The target is MID1sc10.

Target sequence: GSGSPLAQQIKNTLTFIGQANAAGRMDEVRTLQQNLHPLWAEYFQQTEGSGGSPLAQQIQYGHVLIHQARAAGRMDEVRRLSENTLQLMKEYFQQSD

Starting minibinder sequence: MSEKEKEEKFKELKKKFSKLVKELQKAMEELEEGKNKKEVKKKMKKLLLEMIDVANEMIKVGPVNPDDKDYLYDVVYYIIFMAIELSIIEN

Here is the predicted structure of the unmutated complex.
Amino acid sequence: GSGSPLAQQIKNTLTFIGQANAAGRMDEVRTLQQNLHPLWAEYFQQTEGSGGSPLAQQIQYGHVLIHQARAAGRMDEVRRLSENTLQLMKEYFQQSD
Amino acid sequence: MSEKEKEEKFKELKKKFSKLVKELQKAMEELEEGKNKKEVKKKMKKLLLEMIDVANEMIKVGPVNPDDKDYLYDVVYYIIFMAIELSIIEN
Repeated sequence: GSGSPLAQQIKNTLTFIGQANAAGRMDEVRTLQQNLHPLWAEYFQQTEGSGGSPLAQQIQYGHVLIHQARAAGRMDEVRRLSENTLQLMKEYFQQSD
Repeated sequence: MSEKEKEEKFKELKKKFSKLVKELQKAMEELEEGKNKKEVKKKMKKLLLEMIDVANEMIKVGPVNPDDKDYLYDVVYYIIFMAIELSIIEN
């Protein structure tokens, strides 16, 4: 079905970030990122414990863990978690073929 | 790799990622039009896989300045979120 209003806001914000990034407008990128943070926090609360495949749940939790590690300044964990989550995503997309 | 070499390599990877974002956004527009839905979704998955490869190269290079570090986080967040949205689209 169609996404929730929150999911649509996040999608629009990410699209605007991508457009600003492609144009080299880094001040705009930073402003949009600040707007994105509370939307992600709310999105996580809505998806926590939600159904879906175990792999999809692991990817969603990976995103949350990356956000928390970044907020805590634990850059080595951000790196490790990003690598792990990206690998899970590759597996997820290969399974859907 | 020197810090200068890392910054130059990261600049190349940012250009490559930005191009992939533009291609993905175009594919999303095609999906909203409703034609060739199955083929468009396959193209989107392929683009996301290419984006993952670029992100992994960025991680391997290791960003040295704050702007590159923030860019890498945005890259990772973008890929994760778009993968989730693609899963929702396939309901």

All structures here are computed, and every outcome reflects a prediction about the interface rather than a measured affinity.

What happens if the binder's first helix takes the replacement Met28 to Glu?

Result: Predicted binding is weaker, so the starting design remains the parent sequence. Met28 has no lasting contact, and Glu only grazes target Lys11 and Thr15, apparently adding a charge without earning a salt bridge.

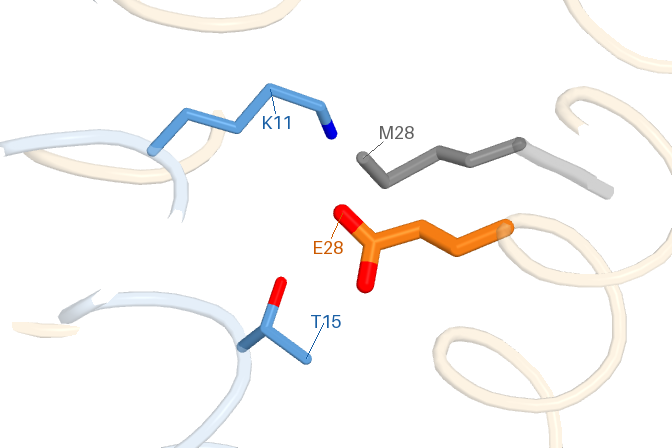
Met28 to Glu near target Lys11 and Thr15, with the old side chain gray, the new one orange and target residues blue. In every panel, a dashed line is a polar contact in that particular model; the description keeps to bonds found in a majority of the models.

How does the binder fare with Gln25 to Phe in helix 1 and Ser87 to Asn in helix 3?

Result: Predicted affinity is higher, and both replacements enter the parent sequence. Gln25 brushes target Thr15 and Gln19, and Ser87 rests on target Tyr92, yet neither successor holds a steady contact. The benefit may come from a shifted pose, which brings binder Ile88 onto target Phe93 and binder Ile89 onto target Ala56 and Ile59.

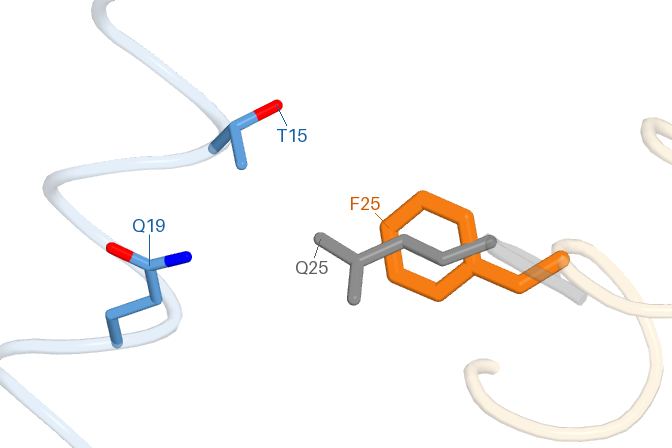
Gln25 to Phe, with target Thr15 and Gln19.

What about Asp53 to Thr in helix 2, with Asp74 to Gly and Phe81 to Tyr in helix 3?

Result: The calculation strongly disfavors the trio, which is dropped. In the parent sequence, the aspartates form salt bridges with target Lys90 and Arg70, respectively, and Phe81 nestles against target Ile10, Lys11, Leu14 and Trp40. The variant cannot be placed reliably, perhaps because two charge pairs vanish while a hydroxyl enters a greasy patch.

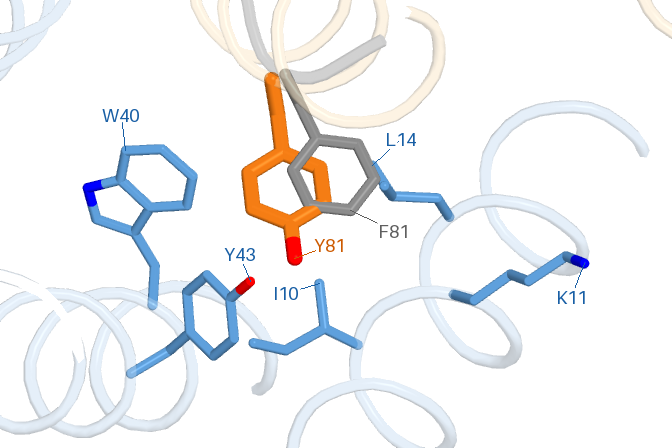
Phe81 to Tyr among target Ile10, Lys11, Leu14, Trp40 and Tyr43.

Does Leu48 to Ile, in helix 2, make a difference?

Result: Predicted binding is much weaker, and Leu stays. Both isomers lie against target Phe93. Elsewhere, helix 1 gains contacts while helix 3 loses some with target Met75, Ile66 and Lys11. Branching nearer the backbone may disturb helix packing, but the contacts do not explain so large a drop.

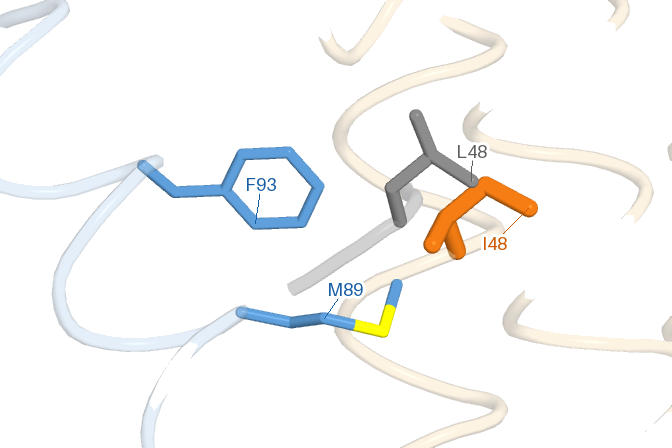
Leu48 to Ile beside target Met89 and Phe93.

What follows from Lys45 to Arg in helix 2, plus Tyr73 to Phe and Ile84 to Met in helix 3?

Result: This design is far inferior by the score and is set aside. Arg45 still reaches target Ser96 but lacks the lysine's salt bridge to Asp97 and its contact with Phe93. Phe73 loses target Met75, while Met84 extends beyond target Tyr43 to Thr47 and Gln60. The lost charge pair is one possible cause.

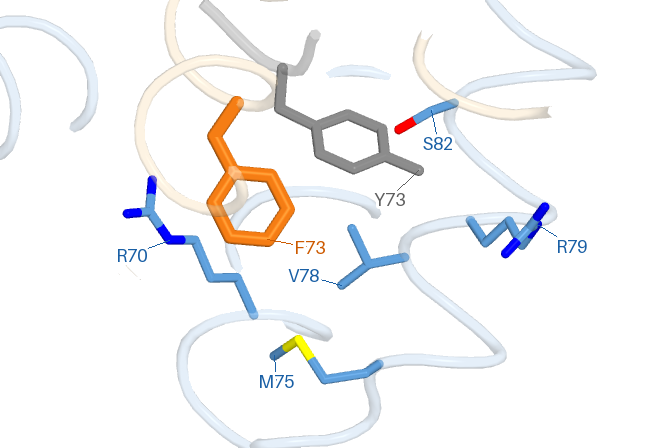
Tyr73 to Phe, with target Arg70, Met75 and Val78.

Suppose helix 3 receives Tyr77 to Gly and Ile84 to Leu: which way does the prediction move?

Result: The pair is expected to help and is carried forward. Tyr77 lies against target His63, Ile66 and His67, hydrogen bonding to the last, whereas Gly makes only glancing contact. Position 84 moves from target Tyr43 to Gln60. Removing the large ring may let the helix settle differently, though neither replacement is tested alone.

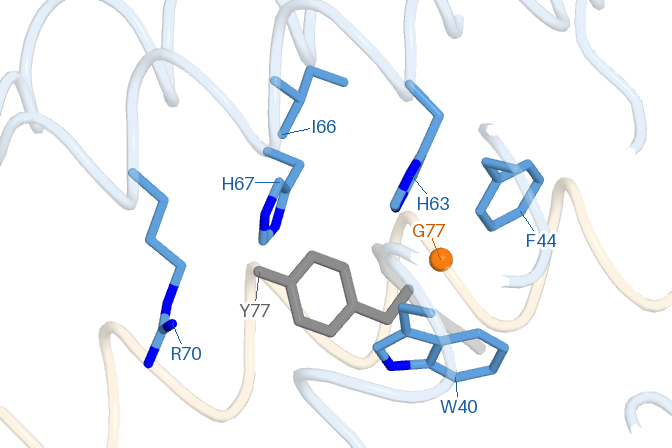
Tyr77 to Gly, with target Trp40, Phe44, His63, Ile66 and His67.

How do Ile79 to Leu and Glu85 to His, both in helix 3, compare with the parent sequence?

Result: Predicted affinity is much lower, so neither is kept. Leu79 loosens the contact with target Leu86 and Met89. In a shifted pose, His85 leans on target Leu14 and Trp40, giving up the glutamate's salt bridge to Lys11 and hydrogen bond to Tyr43. A mostly neutral ring is probably a poor substitute for that carboxylate.

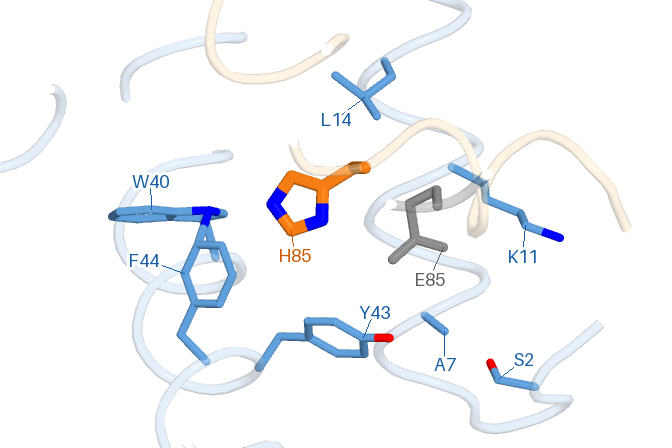
Glu85 to His near target Lys11, Leu14, Trp40 and Tyr43.

What does Leu84 to Val do by itself?

Result: Predicted binding is about the same, and Leu is retained. Either side chain reaches from helix 3 to target Gln60, suggesting that this position tolerates a smaller hydrophobic residue.

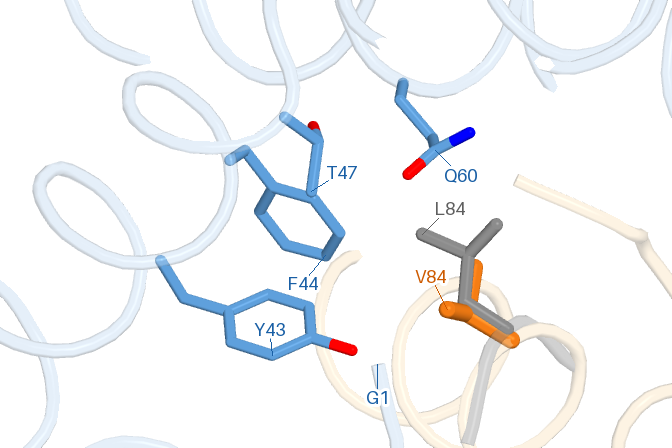
Leu84 to Val, with target Tyr43, Phe44, Thr47 and Gln60.

What if a round combines Tyr73 to Ser with Glu85 to His?

Result: The combination is expected to hurt greatly and is discarded. Tyr73 spans target His37, Trp40, His63, Ile66 and Arg70 and hydrogen bonds to His67, while Ser reaches only Arg70. The pose moves, and His85 again lacks the bridge to target Lys11. Lost ring packing and lost charge could both contribute.

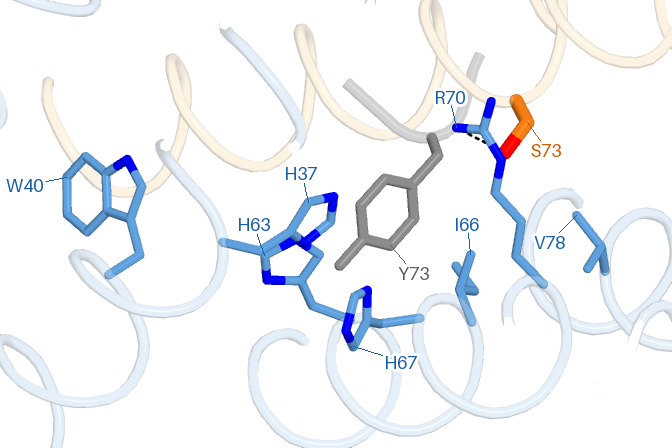
Tyr73 to Ser among target His37, Trp40, His63, Ile66, His67 and Arg70.

Where do Lys45 to Tyr in helix 2 and Ile80 to Gln in helix 3 lead?

Result: Predicted binding is far weaker, leaving the parent sequence in place. Tyr45 merely skims target Ser96, with no salt bridge to Asp97. Ile80 sits among target Phe44, Ile59, His63 and Met89; Gln loses Ile59 and hydrogen bonds to His63. That bond may not repay the cost of burying an amide in largely nonpolar surroundings.

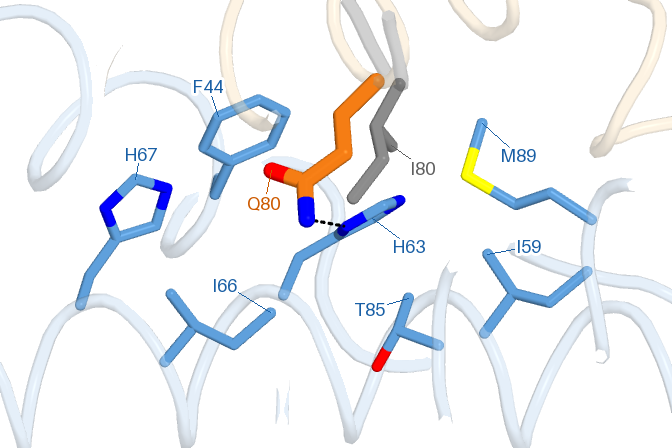
Ile80 to Gln, with target Phe44, Ile59, His63 and Met89.

How does the calculation treat Asp53 to Glu in helix 2, with Ile89 to Phe and Glu90 to Asp at the end of helix 3?

Result: They are heavily disfavored, and none is adopted. Glu53 preserves the salt bridge to target Lys90, but Phe89 loses target Phe93, and Asp90 loses a backbone hydrogen bond to target Gly52. The pose also shifts, breaking contacts with target His37 and Trp40, so changes at the tip may spread along the helix.

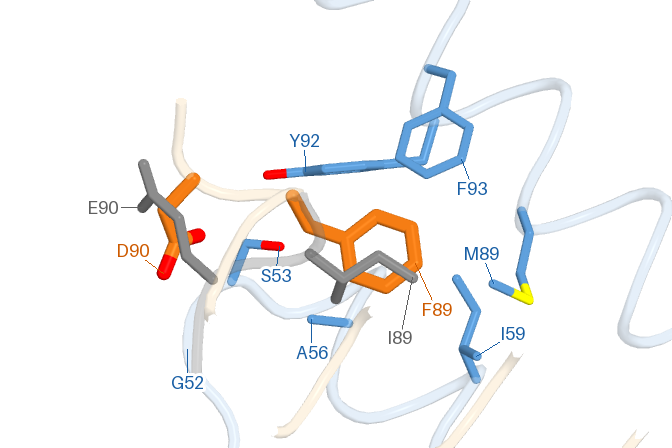
Ile89 to Phe and Glu90 to Asp near target Gly52, Ala56, Tyr92 and Phe93.

What comes of Gly62 to Gln in a binder loop, together with Phe81 to Leu?

Result: Predicted affinity is lower, and the parent sequence stands. Position 62 hardly meets target Arg79 either way. As the pose shifts, Leu81 keeps target Leu14 and Trp40 but trades Ala7, Ile10, Lys11 and Tyr43 for Leu36 and His63. It may be surrendering the ring's packing with no polar bonds in return.

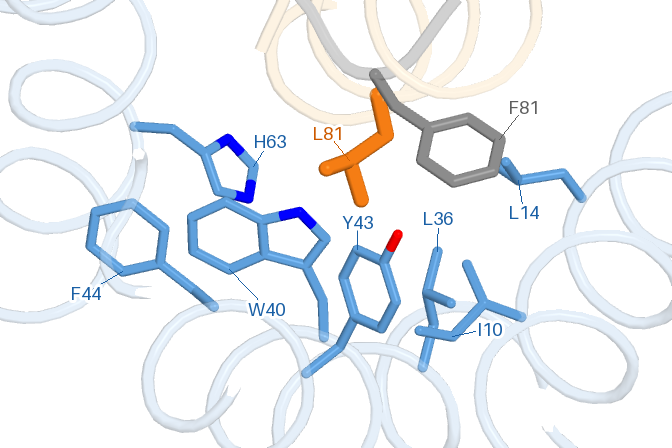
Phe81 to Leu among target Ile10, Leu14, Leu36, Trp40 and His63.

What is the effect of Asp74 to Asn and Ile88 to Ala in helix 3?

Result: By the score, the variant is far inferior and goes no further. Asp74 hydrogen bonds to target His37 and Trp40; Asn keeps only the Trp40 bond and touches Leu36. Ala88 falls short of target Phe93, which Ile reaches. Either loss could matter.

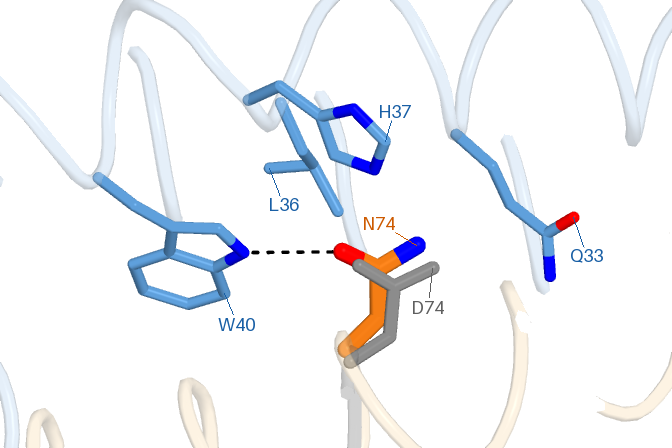
Asp74 to Asn beside target Gln33, Leu36, His37 and Trp40.

And what does Ile80 to Ala do alone?

Result: Predicted binding is stronger, and Ala80 joins the parent sequence. It loses target Ile59 but still meets Phe44, His63 and Met89, while nearby binder Ala83 gains target Phe93. A small nonpolar side chain may seat the helix more comfortably here, a reading consistent with the earlier Gln variant.

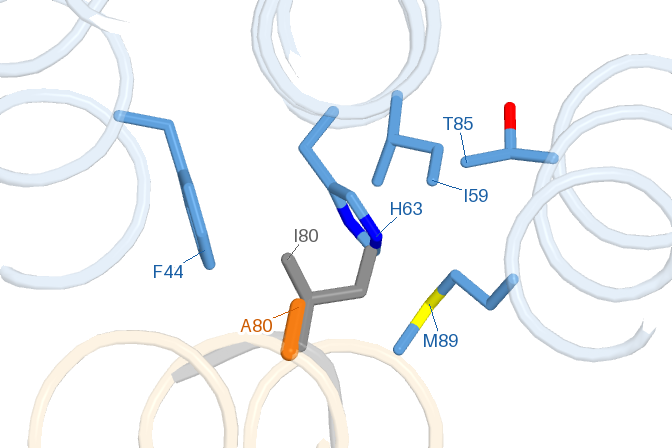
Ile80 to Ala, with target Phe44, Ile59, His63 and Met89.

What happens with Ile52 to Pro in helix 2, plus Tyr78 to Ser and Glu85 to Arg in helix 3?

Result: Predicted affinity is far lower, and all three are dropped. No dependable pose emerges, so only the old contacts offer clues. Ile52 covers target Leu86, Met89, Lys90 and Phe93, and Tyr78 meets target Leu14 and Trp40. Proline probably disrupts its helix, Ser removes aromatic surface, and Arg85 could repel target Lys11.

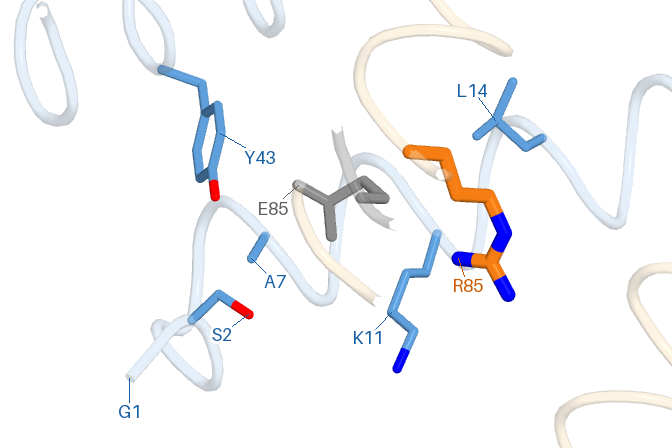
Glu85 to Arg near target Lys11, Leu14 and Tyr43.

How does helix 3 respond to Asp70 to Leu, Leu84 to Ile and Glu85 to Asp?

Result: The set is expected to hurt badly and is not kept. The modelled arrangement becomes uncertain. Leu70 cannot reproduce the aspartate's salt bridge to target Arg70, and the shorter Asp85 may struggle to reach target Lys11. Ile84 also reshapes a side chain that rests on target Tyr43, Phe44 and Gln60.

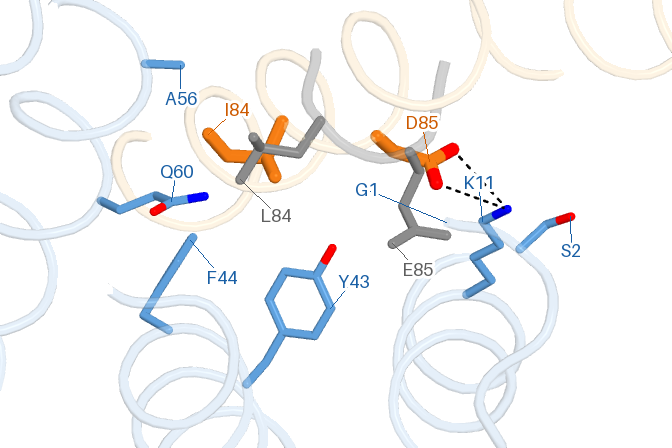
Glu85 to Asp and Leu84 to Ile, with target Lys11, Tyr43, Phe44 and Gln60.

What about a round with Lys45 to His, Glu85 to Gln and Glu90 to Asn?

Result: Much weaker binding is predicted, and the parent sequence is unchanged. Lys45 and Glu85 pair with target Asp97 and Lys11, respectively, while Glu90 has backbone hydrogen bonds with target Gly52 and Tyr92. The variant finds no trustworthy placement, plausibly because both salt bridges are removed at once.

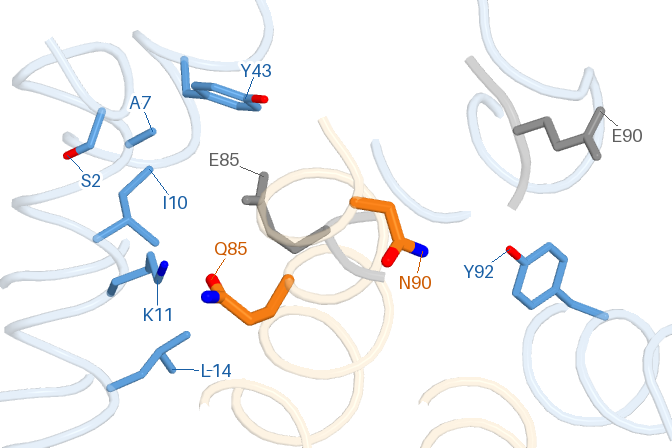
Glu85 to Gln and Glu90 to Asn, with target Lys11, Tyr43 and Tyr92.

What if each helix takes one replacement: Phe17 to Tyr, Leu49 to Asn and Phe81 to Asn?

Result: The calculation favors this design, which becomes the parent sequence. Tyr17 hydrogen bonds to target Asn21, where Phe has no stable partner. Asn49 largely gives up the leucine's packing against target Lys90, Phe93 and Gln94. Asn81 exchanges the ring's broad contacts for hydrogen bonds to target Gln33, Trp40 and His63, while touching Leu14 and Leu36. The pose shifts, and helix 1 gains packing on target Gly18, Asn21 and Ala22. The new bonds may outweigh the lost packing, but no single replacement can be credited.

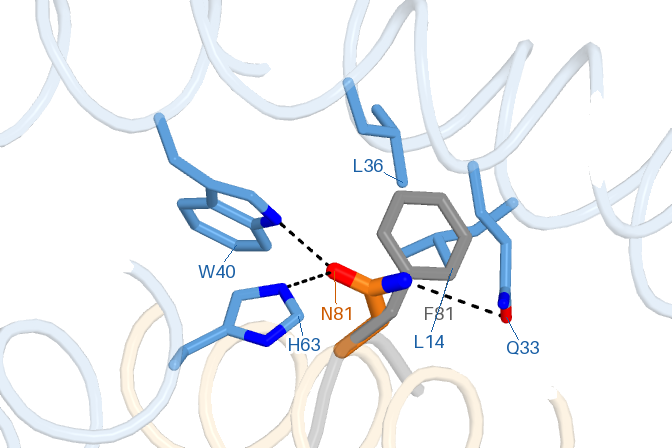
Phe81 to Asn, with the old binder laid onto the new pose, among target Leu14, Gln33, Leu36, Trp40 and His63.

How do Leu86 to Val and Glu90 to Met, in helix 3, fare?

Result: Predicted affinity is lower, and neither is retained. Leu86 lies against target Phe93 and Glu90 hydrogen bonds to target Tyr92, whereas their replacements make no persistent contact. Binder Asn81 also loses its bonds to target Gln33 and His63, suggesting an effect farther along the helix.

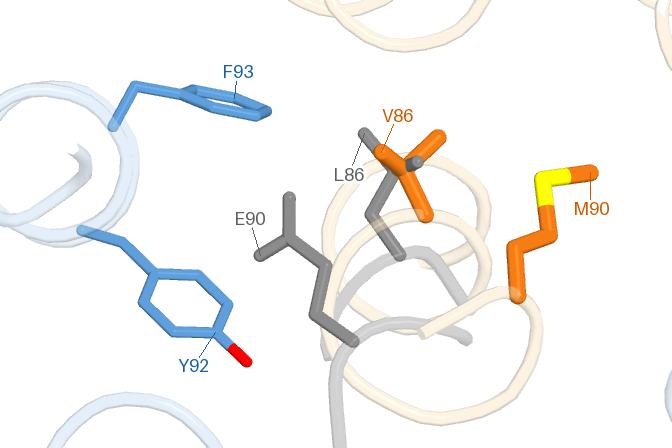
Leu86 to Val and Glu90 to Met beside target Tyr92 and Phe93.

The best design overall, far superior to the start by the score, carries Phe17 to Tyr, Gln25 to Phe, Leu49 to Asn, Tyr77 to Gly, Ile80 to Ala, Phe81 to Asn, Ile84 to Leu and Ser87 to Asn. Its interface is predicted with confidence.

Final sequence: MSEKEKEEKFKELKKKYSKLVKELFKAMEELEEGKNKKEVKKKMKKLLNEMIDVANEMIKVGPVNPDDKDYLYDVVGYIANMALELNIIEN

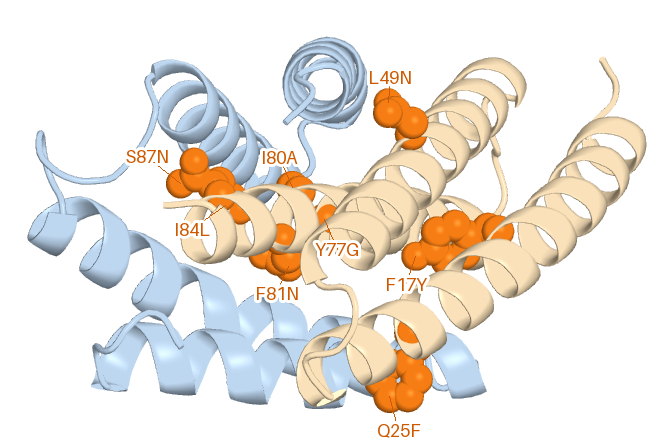
The whole final complex, with the target pale blue, the binder pale orange and side chains that differ from the start as orange spheres.

Against this target, the predictions favor hydrophobic cover for target Leu86, Met89 and Phe93, supplied by binder Leu48, Ile52, Ile79, Ala83 and Leu86. Helix 3 carries much of the interface. There they favor a small Ala80 facing target His63 and Met89, the only gain isolated to one replacement, and an aliphatic residue such as Leu at 84. Combined replacements also point to Gly at 77, Tyr at 73 and a hydrogen-bonding Asn at 81. On helix 1, Tyr17 and Phe25 engage the target stretch from Gly18 to Ala22.

Matching charges complete the final model: binder Asp70 and Asp74 pair with target Arg30 and Arg70, binder Asp53 with target Lys90, and binder Glu32 with target Lys11. Binder Lys45 and Glu85 also look worth keeping, since every variant replacing them is strongly disfavored, although neither is changed alone and neither retains its salt bridge in the final pose.

The predictions argue most directly against Ile at 48 and Glu at 28. With less certainty, they discourage proline at 52, Gln at 80, removing the paired acidic side chains, and trimming the residues that cover target Phe93.